# Minibinder mutations against a Chloroflexota ATP-binding protein

The target is an ATP-binding protein from Chloroflexota, possibly just one of its domains.

Target sequence: MVTQQPWPVVVVVSGPPAAGKTTVAQAMGQALGFPVLSKDDIKETLMDNLAWTDRASSMALGKAAIDLLFRWIAVEIAAKRSLIAEMNFHAHLDPPKFVALRKRMPCRFVQVHCTAPKDVLIERYQTRAASGARHPGHFDDATEVQGSIVERLDQGEWAPLQIAGPLIHGDPAVWDFDRILSELRTAIDRPED

Starting binder: MTEEQRRKLAELLKRILEEEIPLAKEYLEKIKEEGDKEEYEKAAEAFEKEFKSLYESIKELLK

Here is the predicted structure of the unmutated complex.
């Protein structure tokens, strides 16, 4: 029959803090030739150029960064471009934004959910905080909502999103990246049903 | 941060809140119709906390 026009794909790279999401997203972006949009890059740019002096202003810039991420995703989809979007997406707050995107425009999602053992995630997070390598404007990301990193992990805050499309799930420290990339390419090439 | 800058950020948060509430309601209705009671309860609780936090941040910015 008539060949369907290809829908752009948003590769949704999700998972808890310190799970390796940014490294995975960058490697996949280079391999696929897809632009990589990262919420933390946007927030850090805002913080470097705007005044922030307290938790309320930092939280406001964090919300602005998320808003900009989704607006940028929509711009790419409207241009029929596939892309990678990376953030510690909240399993219960963020799905409505993806539902809205799909209702407004032809697009598909493939989720790459990065994880690691709970103890490893906690250790990495604490080590990163102690090192001072992370931008000082990253208070405890959404600390007003959740409390400690341990509690937020136990509550499943960063579990895979319930959004349409295939889910690729694993621990970047031990997975075979070439196999995962092959699974991703297959998922991306699948026609919209 | 100047008073004008704080007011602009509060306006941004108000706009985000106004946009997100309808999306959250539509999502919760969808999940309820699908019969996913666990996701419904978790999402409803998460949205309540999030919108309260946004409201408090708006108030703090406007002090």
């Amino acid at each position: 029959m008539v060949t369907q026009q290809p829908w752009p794909v948003v590769v949704v790279v999700s998972g808890p803090p310190a799970a390796g999401k940014t490294t995975v997203a960058q490697a996949m972006g280079q391999a696929l030739g897809f632009p990589v949009l990262s919420k933390d890059d946007i927030k850090e740019t805002l913080m470097d150029n705007l005044a922030w002096t307290d938790r309320a202003s930092s939280m406001a810039l964090g919300k602005a960064a998320i808003d900009l991420l989704f607006r940028w995703i929509a711009v790419e989809i409207a241009a029929k471009r596939s892309l990678i979007a990376e953030m510690n997406f909240h399993a219960h707050l963020d799905p409505p934004k993806f539902v809205a995107l799909r209702k407004r425009m032809p697009c598909r999602f493939v989720q790459v959910h990065c994880t690691a053992p709970k103890d490893v995630l906690i250790e990495r997070y604490q080590t990163r905080a102690a090192s001072g390598a992370r931008h000082p404007g990253h208070f405890d990301d959404a600390t007003e909502v959740q409390g400690s990193i341990v509690e937020r992990l136990d509550q499943g805050e960063w579990a895979p999103l319930q959004i349409a499309g295939p889910l690729i799930h694993g621990d970047p420290a031990v997975w075979d990246f070439d196999r995962i990339l092959s699974e991703l390419r297959t998922a991306i090439d699948r026609p919209e049903d | 941060m100047t008073e004008e800058q704080r007011r602009k950020l509060a306006e941004l948060l108000k706009r985000i809140l106004e946009e997100e509430i309808p999306l959250a309601k539509e999502y919760l209705e969808k999940i309820k119709e699908e019969g996913d009671k666990e996701e419904y309860e978790k999402a409803a609780e998460a949205f309540e906390k999030e919108f309260k936090s946004l409201y408090e941040s708006i108030k703090e910015l406007l002090k």

Every structure and binding change here is a computer prediction, not a laboratory observation.

## The binder's first helix

Q: Would you keep the L13K+E20N design or drop it?

A: Drop it; predicted binding suffers badly. In the parent, the starting binder, L13 rests against target A60 and K63, while E20 forms a salt bridge with target K97. The mutations put a positive charge near one lysine and remove the other's acidic partner. Either could hurt, but the model cannot place this design reliably.

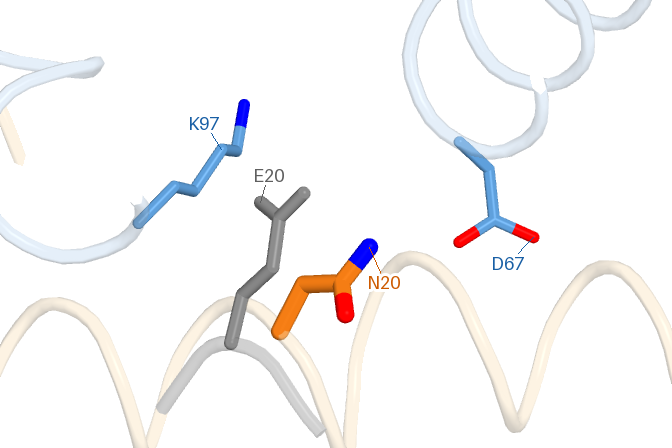
E20N near target D67 and K97, overlaid on the parent's pose, with the old side chain gray, the new one orange and target residues blue. Dashes in these pictures mark polar contacts in a single prediction; some don't hold up in repeat predictions, and the text doesn't count them.

Q: Does L12R+L13F hold on to the target more tightly?

A: Seemingly not; its predicted grip loosens sharply. These first-helix leucines cover target A60, K63 and A64. Alanines offer a shallow, nonpolar surface that may suit neither a charged arginine nor a rigid ring, though no dependable pose emerges to confirm this.

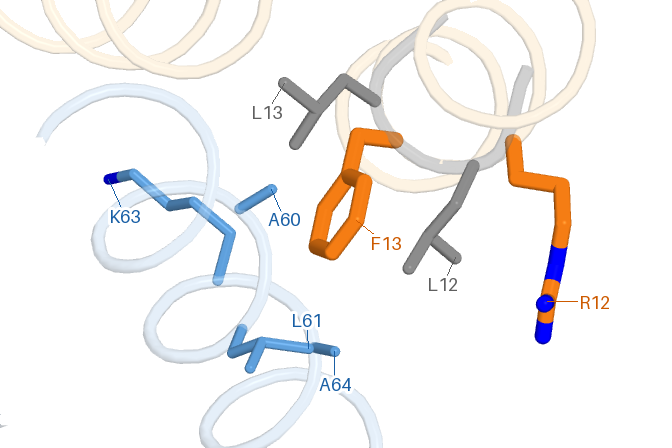
L12R+L13F overlaid on the parent's pose, beside target A60, L61, K63 and A64.

## The second helix and its surroundings

Q: Before I put F47Y+E50K on the order sheet, does it hurt binding?

A: Yes, predicted binding suffers greatly. In the second helix, F47 lies against target L93 and P96; Y47 hydrogen-bonds to the L93 backbone but gives up P96. K50 replaces a salt bridge to target K63 with a positive charge near target K97, a plausible source of repulsion. Binder R6 also loses its salt bridge to target D54.

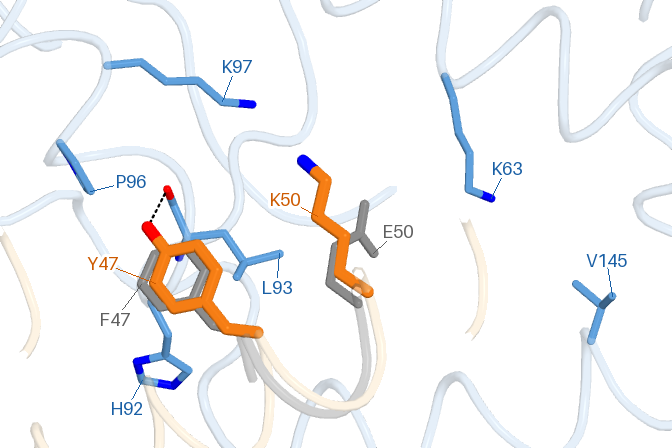
F47Y+E50K with target K63, H92, L93, P96 and K97.

Q: Is E19D+D36A+L54V predicted to bind more strongly?

A: No, it appears to bind far more weakly. First-helix E19 pairs with target R71, loop residue D36 grazes target Q162, and second-helix L54 leans on target K63. All three side chains get shorter and may fall out of reach, but the design's placement is too uncertain to tell.

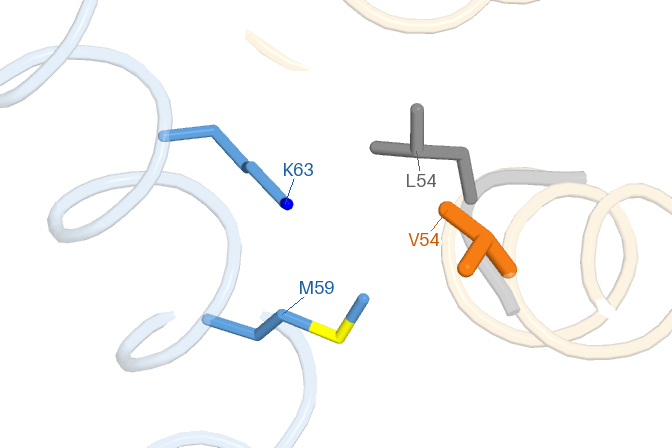
L54V overlaid on the parent's pose, near target M59 and K63.

Q: Would you keep A43Y+K49E+E60A or drop it?

A: Drop it; expected binding falls steeply, with no trustworthy pose. In the parent's second helix, A43 brushes target H92, K49 has no consistent partner, and E60 touches target A56 near the like-charged D54. Tyrosine may be too bulky beside H92, though its effect cannot be separated from the others.

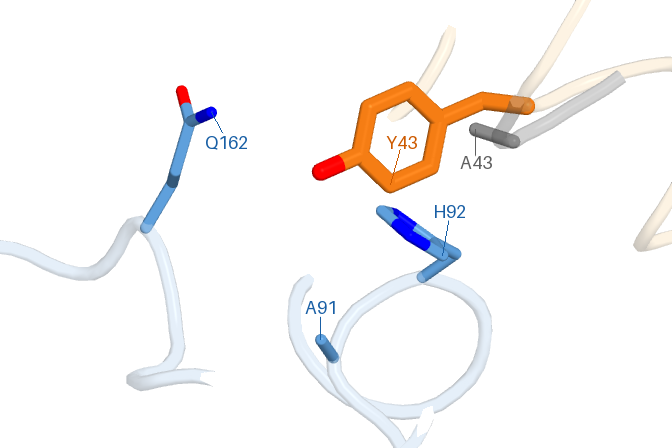
A43Y overlaid on the parent's pose, beside target A91, H92 and Q162.

Q: Does A43L+E60I+L61Y hold on more tightly?

A: Seemingly not; the modelled grip is much looser. Position 43 again grows beside target H92. Near the binder's C-terminus, E60 and L61, which sit against target A56 (and S57, for L61), become a branched and an aromatic residue. Crowding at either site is possible, but no reliable complex shows it.

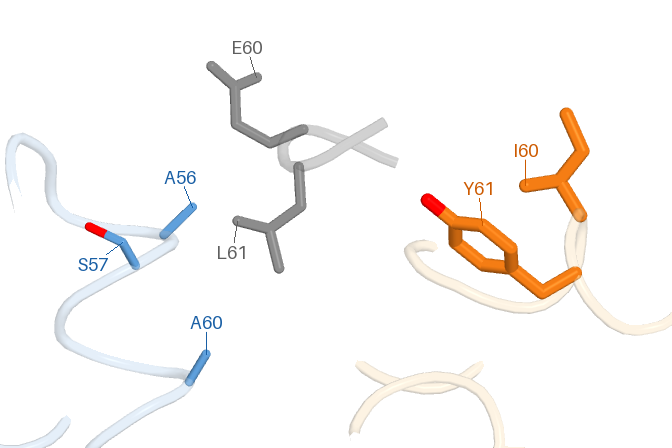
E60I+L61Y overlaid on the parent's pose, near target A56, S57 and A60.

Q: Before I order S53T+S57D, does it hurt binding?

A: Yes, predicted binding drops heavily. Both second-helix serines only skim target M59, with binder S57 also near target A56. Aspartate may be unwelcome on that nonpolar patch, and both replacements are relatively poor helix formers. The model finds no convincing pose, so these remain guesses.

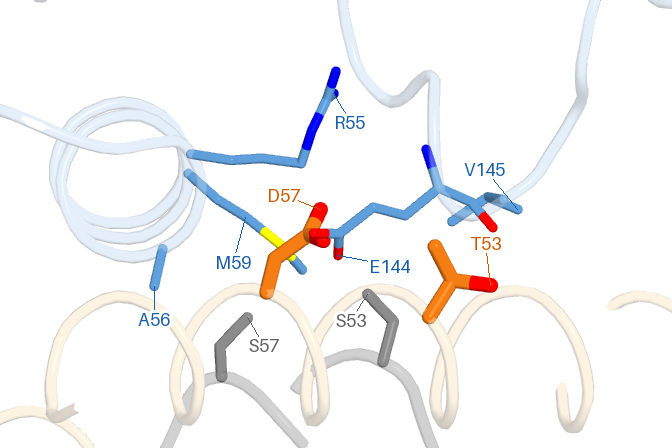
S53T+S57D overlaid on the parent's pose, with target R55, A56, M59, E144 and V145.

## Around target A91 to P96

Q: Is E39Q+A43S predicted to bind more strongly?

A: Yes, it appears to bind more strongly, and it becomes the parent. In the second helix, E39 hydrogen-bonds to target H92 and touches Q162; Q39 instead hydrogen-bonds to the target's A91 backbone and to Q162. S43 turns alanine's glancing contact with H92 into closer packing and a backbone hydrogen bond. Neutral polar groups that can donate hydrogen bonds seem to suit this loop, though the pair shares the credit.

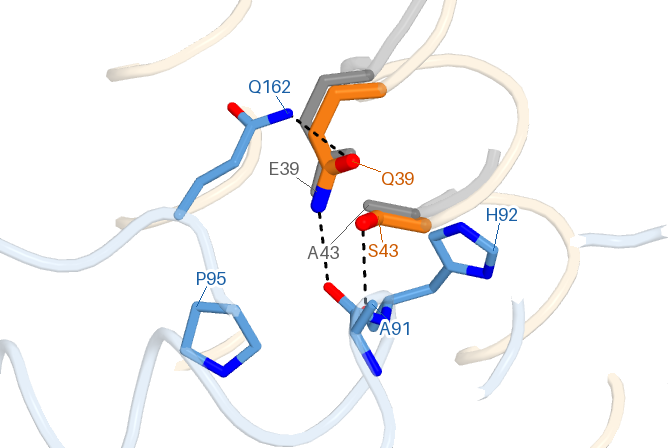
E39Q+A43S with target A91, H92, P95 and Q162.

Q: Would you keep F47Q+E60D or drop it?

A: Drop it; computed binding is far weaker, and the pose is unresolved. Glutamine removes the second-helix ring covering target L93 and P96, while aspartate shortens the side chain touching target A56. Losing that hydrophobic cover is a likely cost, but it is not tested alone.

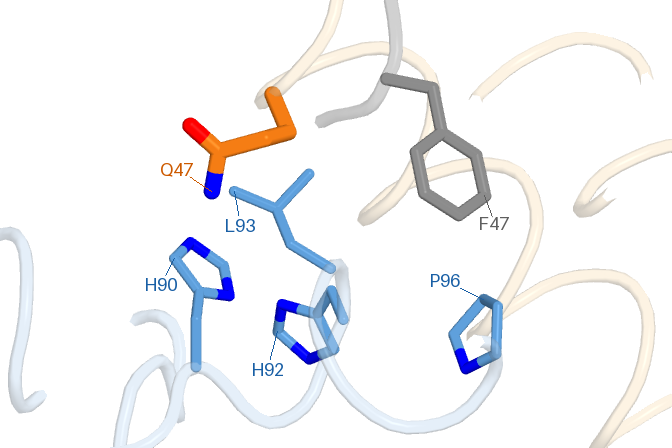
F47Q overlaid on the parent's pose, near target H90, H92, L93 and P96.

## Binder position 57 and the wider interface

Q: Does K30E+D36N+S57I hold on more tightly?

A: Seemingly yes; the predicted grip tightens, and these mutations join Q39 and S43 in the new parent. First-helix K30 has no regular partner, whereas E30 forms a salt bridge with target K103. In the loop, N36 converts a faint contact with target Q162 into a hydrogen bond. Second-helix I57 settles against target M59 and A60, where serine only grazed M59. Each matches its local chemistry, and any could contribute.

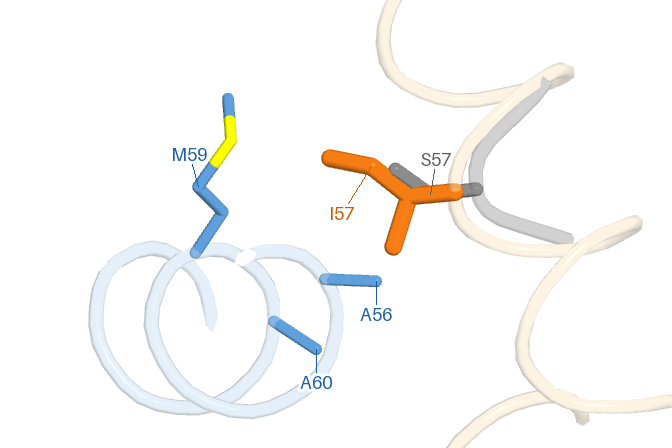
S57I with target A56, M59 and A60.

Q: Before I order M1L+E20Y+I57S, does it hurt binding?

A: Yes, predicted binding suffers severely, and the binder shifts. First-helix E20 bridges target K63 and K97 in the parent; Y20 instead meets target A74, V75 and R104. Binder S57 leaves target M59 and A60, while N-terminal L1 trades light contacts around target A51 for packing against A60 and L61. Binder L13 and I16 lose target K63, suggesting that the new contacts poorly replace the old arrangement.

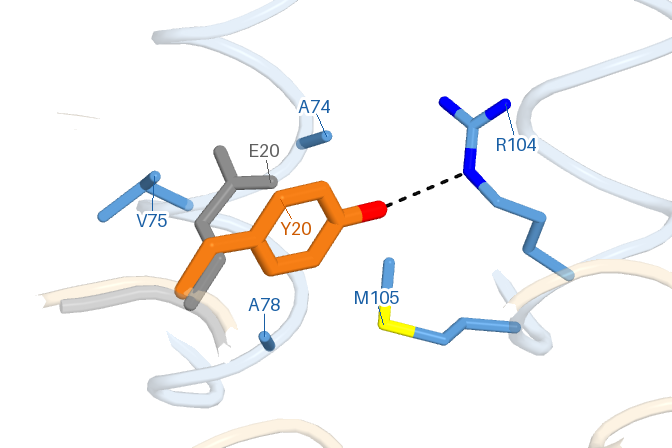
E20Y near target A74, V75, A78, R104 and M105, with the parent overlaid on the new pose.

Q: Is L23A+S43A+I57S predicted to bind more strongly?

A: No, it appears much weaker. First-helix L23 spans target P96, K97 and A100, but alanine scarcely reaches P96. Reverting positions 43 and 57 removes the hydrogen bond to target H92 and the packing against target M59 and A60. Binder E30 also loses target K103, so the damage is probably cumulative.

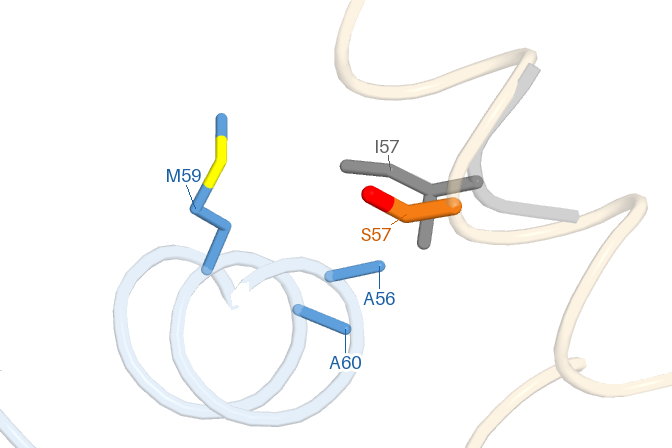
I57S with target A56, M59 and A60.

Q: Would you keep L23I+Q39E+I57S or drop it?

A: Drop it; predicted binding declines. I23 retains target P96 and A100 but loses K97. E39 still hydrogen-bonds to target Q162 but exchanges the A91 backbone for H92, and binder S57 again only skims target M59. The loss is smaller than in the previous design, perhaps because position 23 stays bulky and S43 remains.

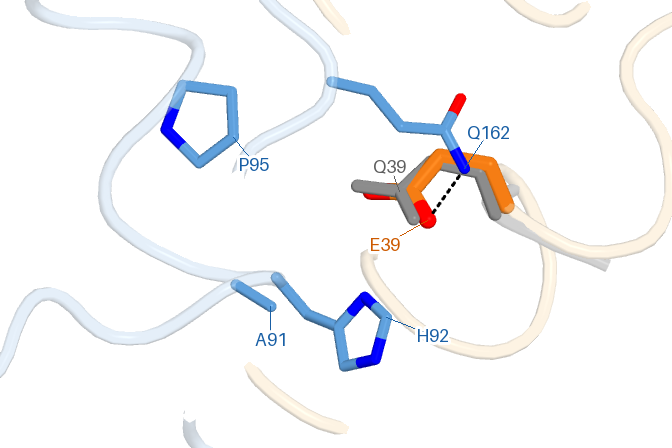
Q39E with target A91, H92, P95 and Q162.

## Hydrophobic positions on both helices

Q: Does F47W+L54F+E60K hold on more tightly?

A: Seemingly not; its predicted grip stays similar, and the parent is retained. These second-helix replacements keep their predecessors' target partners: W47 has L93 and P96, F54 has K63, and K60 has A56. Elsewhere, binder S53 and I57 gain contact with target K63 while I16 and E20 lose it, so the changes may cancel.

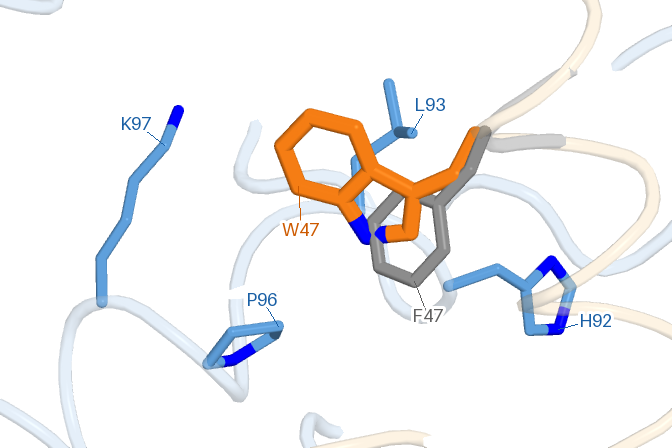
F47W with target H92, L93, P96 and K97.

Q: Before I order L17K+K37F, does it hurt binding?

A: Yes, expected binding falls sharply, and no credible pose remains. Neither first-helix L17 nor second-helix K37 contacts the target consistently, so contacts do not explain this. L17 might help hold the binder's helices together, a role poorly suited to lysine.

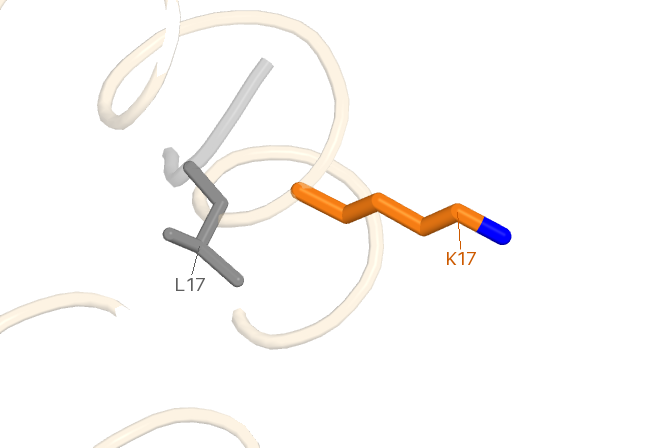
L17K overlaid on the parent's pose, with no target residue close enough to draw.

Q: Is L13Q+Q39I+A46G predicted to bind more strongly?

A: No, it appears to bind more weakly. First-helix Q13 keeps target A60 and hydrogen-bonds to its backbone, but loses K63. In the second helix, I39 touches target Q162 without either of glutamine's hydrogen bonds, and G46 loses most of alanine's contact with target L93. Binder E20 and N36 also lose their bonds to target K97 and Q162. One new hydrogen bond apparently cannot repay all this.

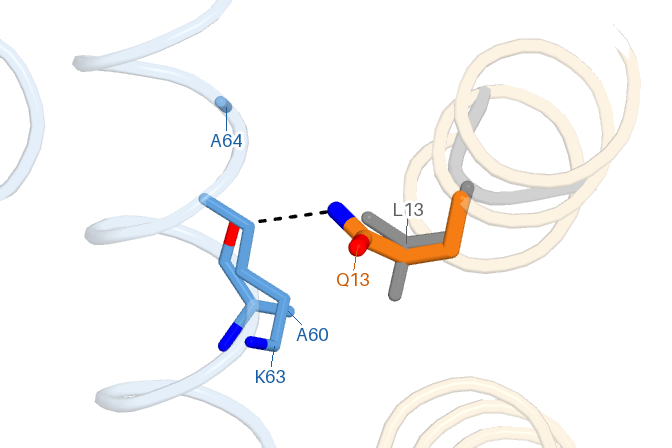
L13Q with target A60, K63 and A64.

Q: Would you keep E26Y+F47H or drop it?

A: Drop it; predicted binding suffers greatly, and the binder moves. First-helix Y26 gives up the salt bridge to target K103 and finds no lasting partner. The smaller, more polar H47 leaves target L93 and P96 and merely brushes M105. Binder L13, I16 and E20 all lose target K63, suggesting that one or both original residues help fix the pose.

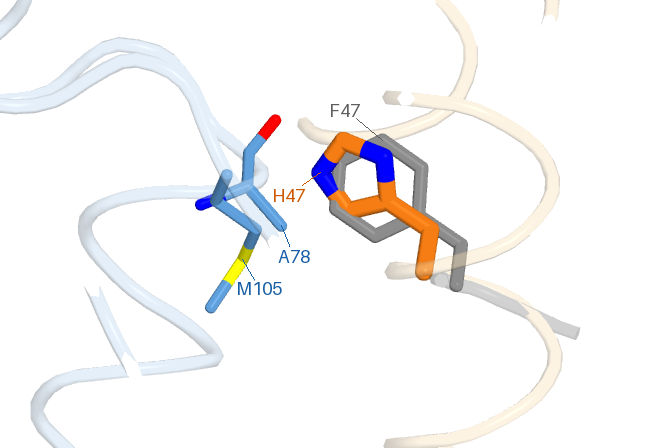
F47H near target A78 and M105, with the parent overlaid on the new pose.

## What the target wants from a binder

The best design carries K30E+D36N+E39Q+A43S+S57I. It is predicted to bind better than the starting binder, with a confidently modelled interface.

Final binder: MTEEQRRKLAELLKRILEEEIPLAKEYLEEIKEEGNKEQYEKSAEAFEKEFKSLYEIIKELLK

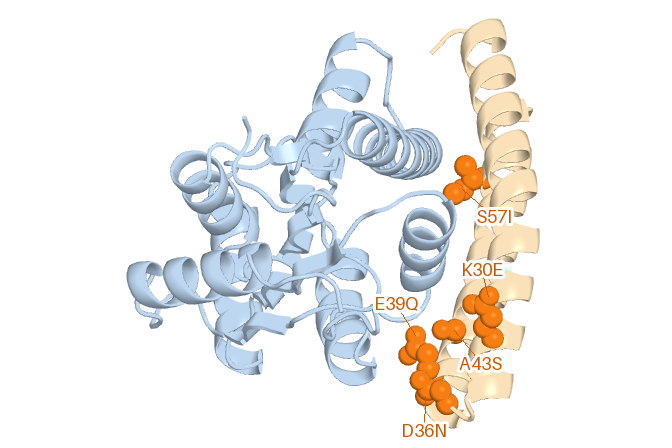
The final complex, with the target pale blue, the binder pale orange and side chains that differ from the start as orange spheres.

The predictions favor nonpolar side chains over two target patches. Binder L9, L13, I16, L54 and I57 cover the stretch from target M59 to K63, while L23, Y27, A46 and F47 cover L93 to A100. Position 47 seems to need a large hydrophobic ring: tryptophan appears in a comparable design, but tyrosine, histidine and glutamine only in much weaker ones.

They also favor acids facing the target's basic residues: binder E19 with R71, E20 with K63 and K97, E50 with K63, and E26 and E30 with K103. Near target A91, H92 and Q162, they favor neutral hydrogen-bonding residues, namely N36, Q39 and a small S43.

The designs predicted to be weaker suggest avoiding bulk at binder position 43, positive charge at 13, 17 or 50, smaller residues at 23 or 57, and loss of the salt bridges. Because every design changes several residues at once, each single-position preference is an inference.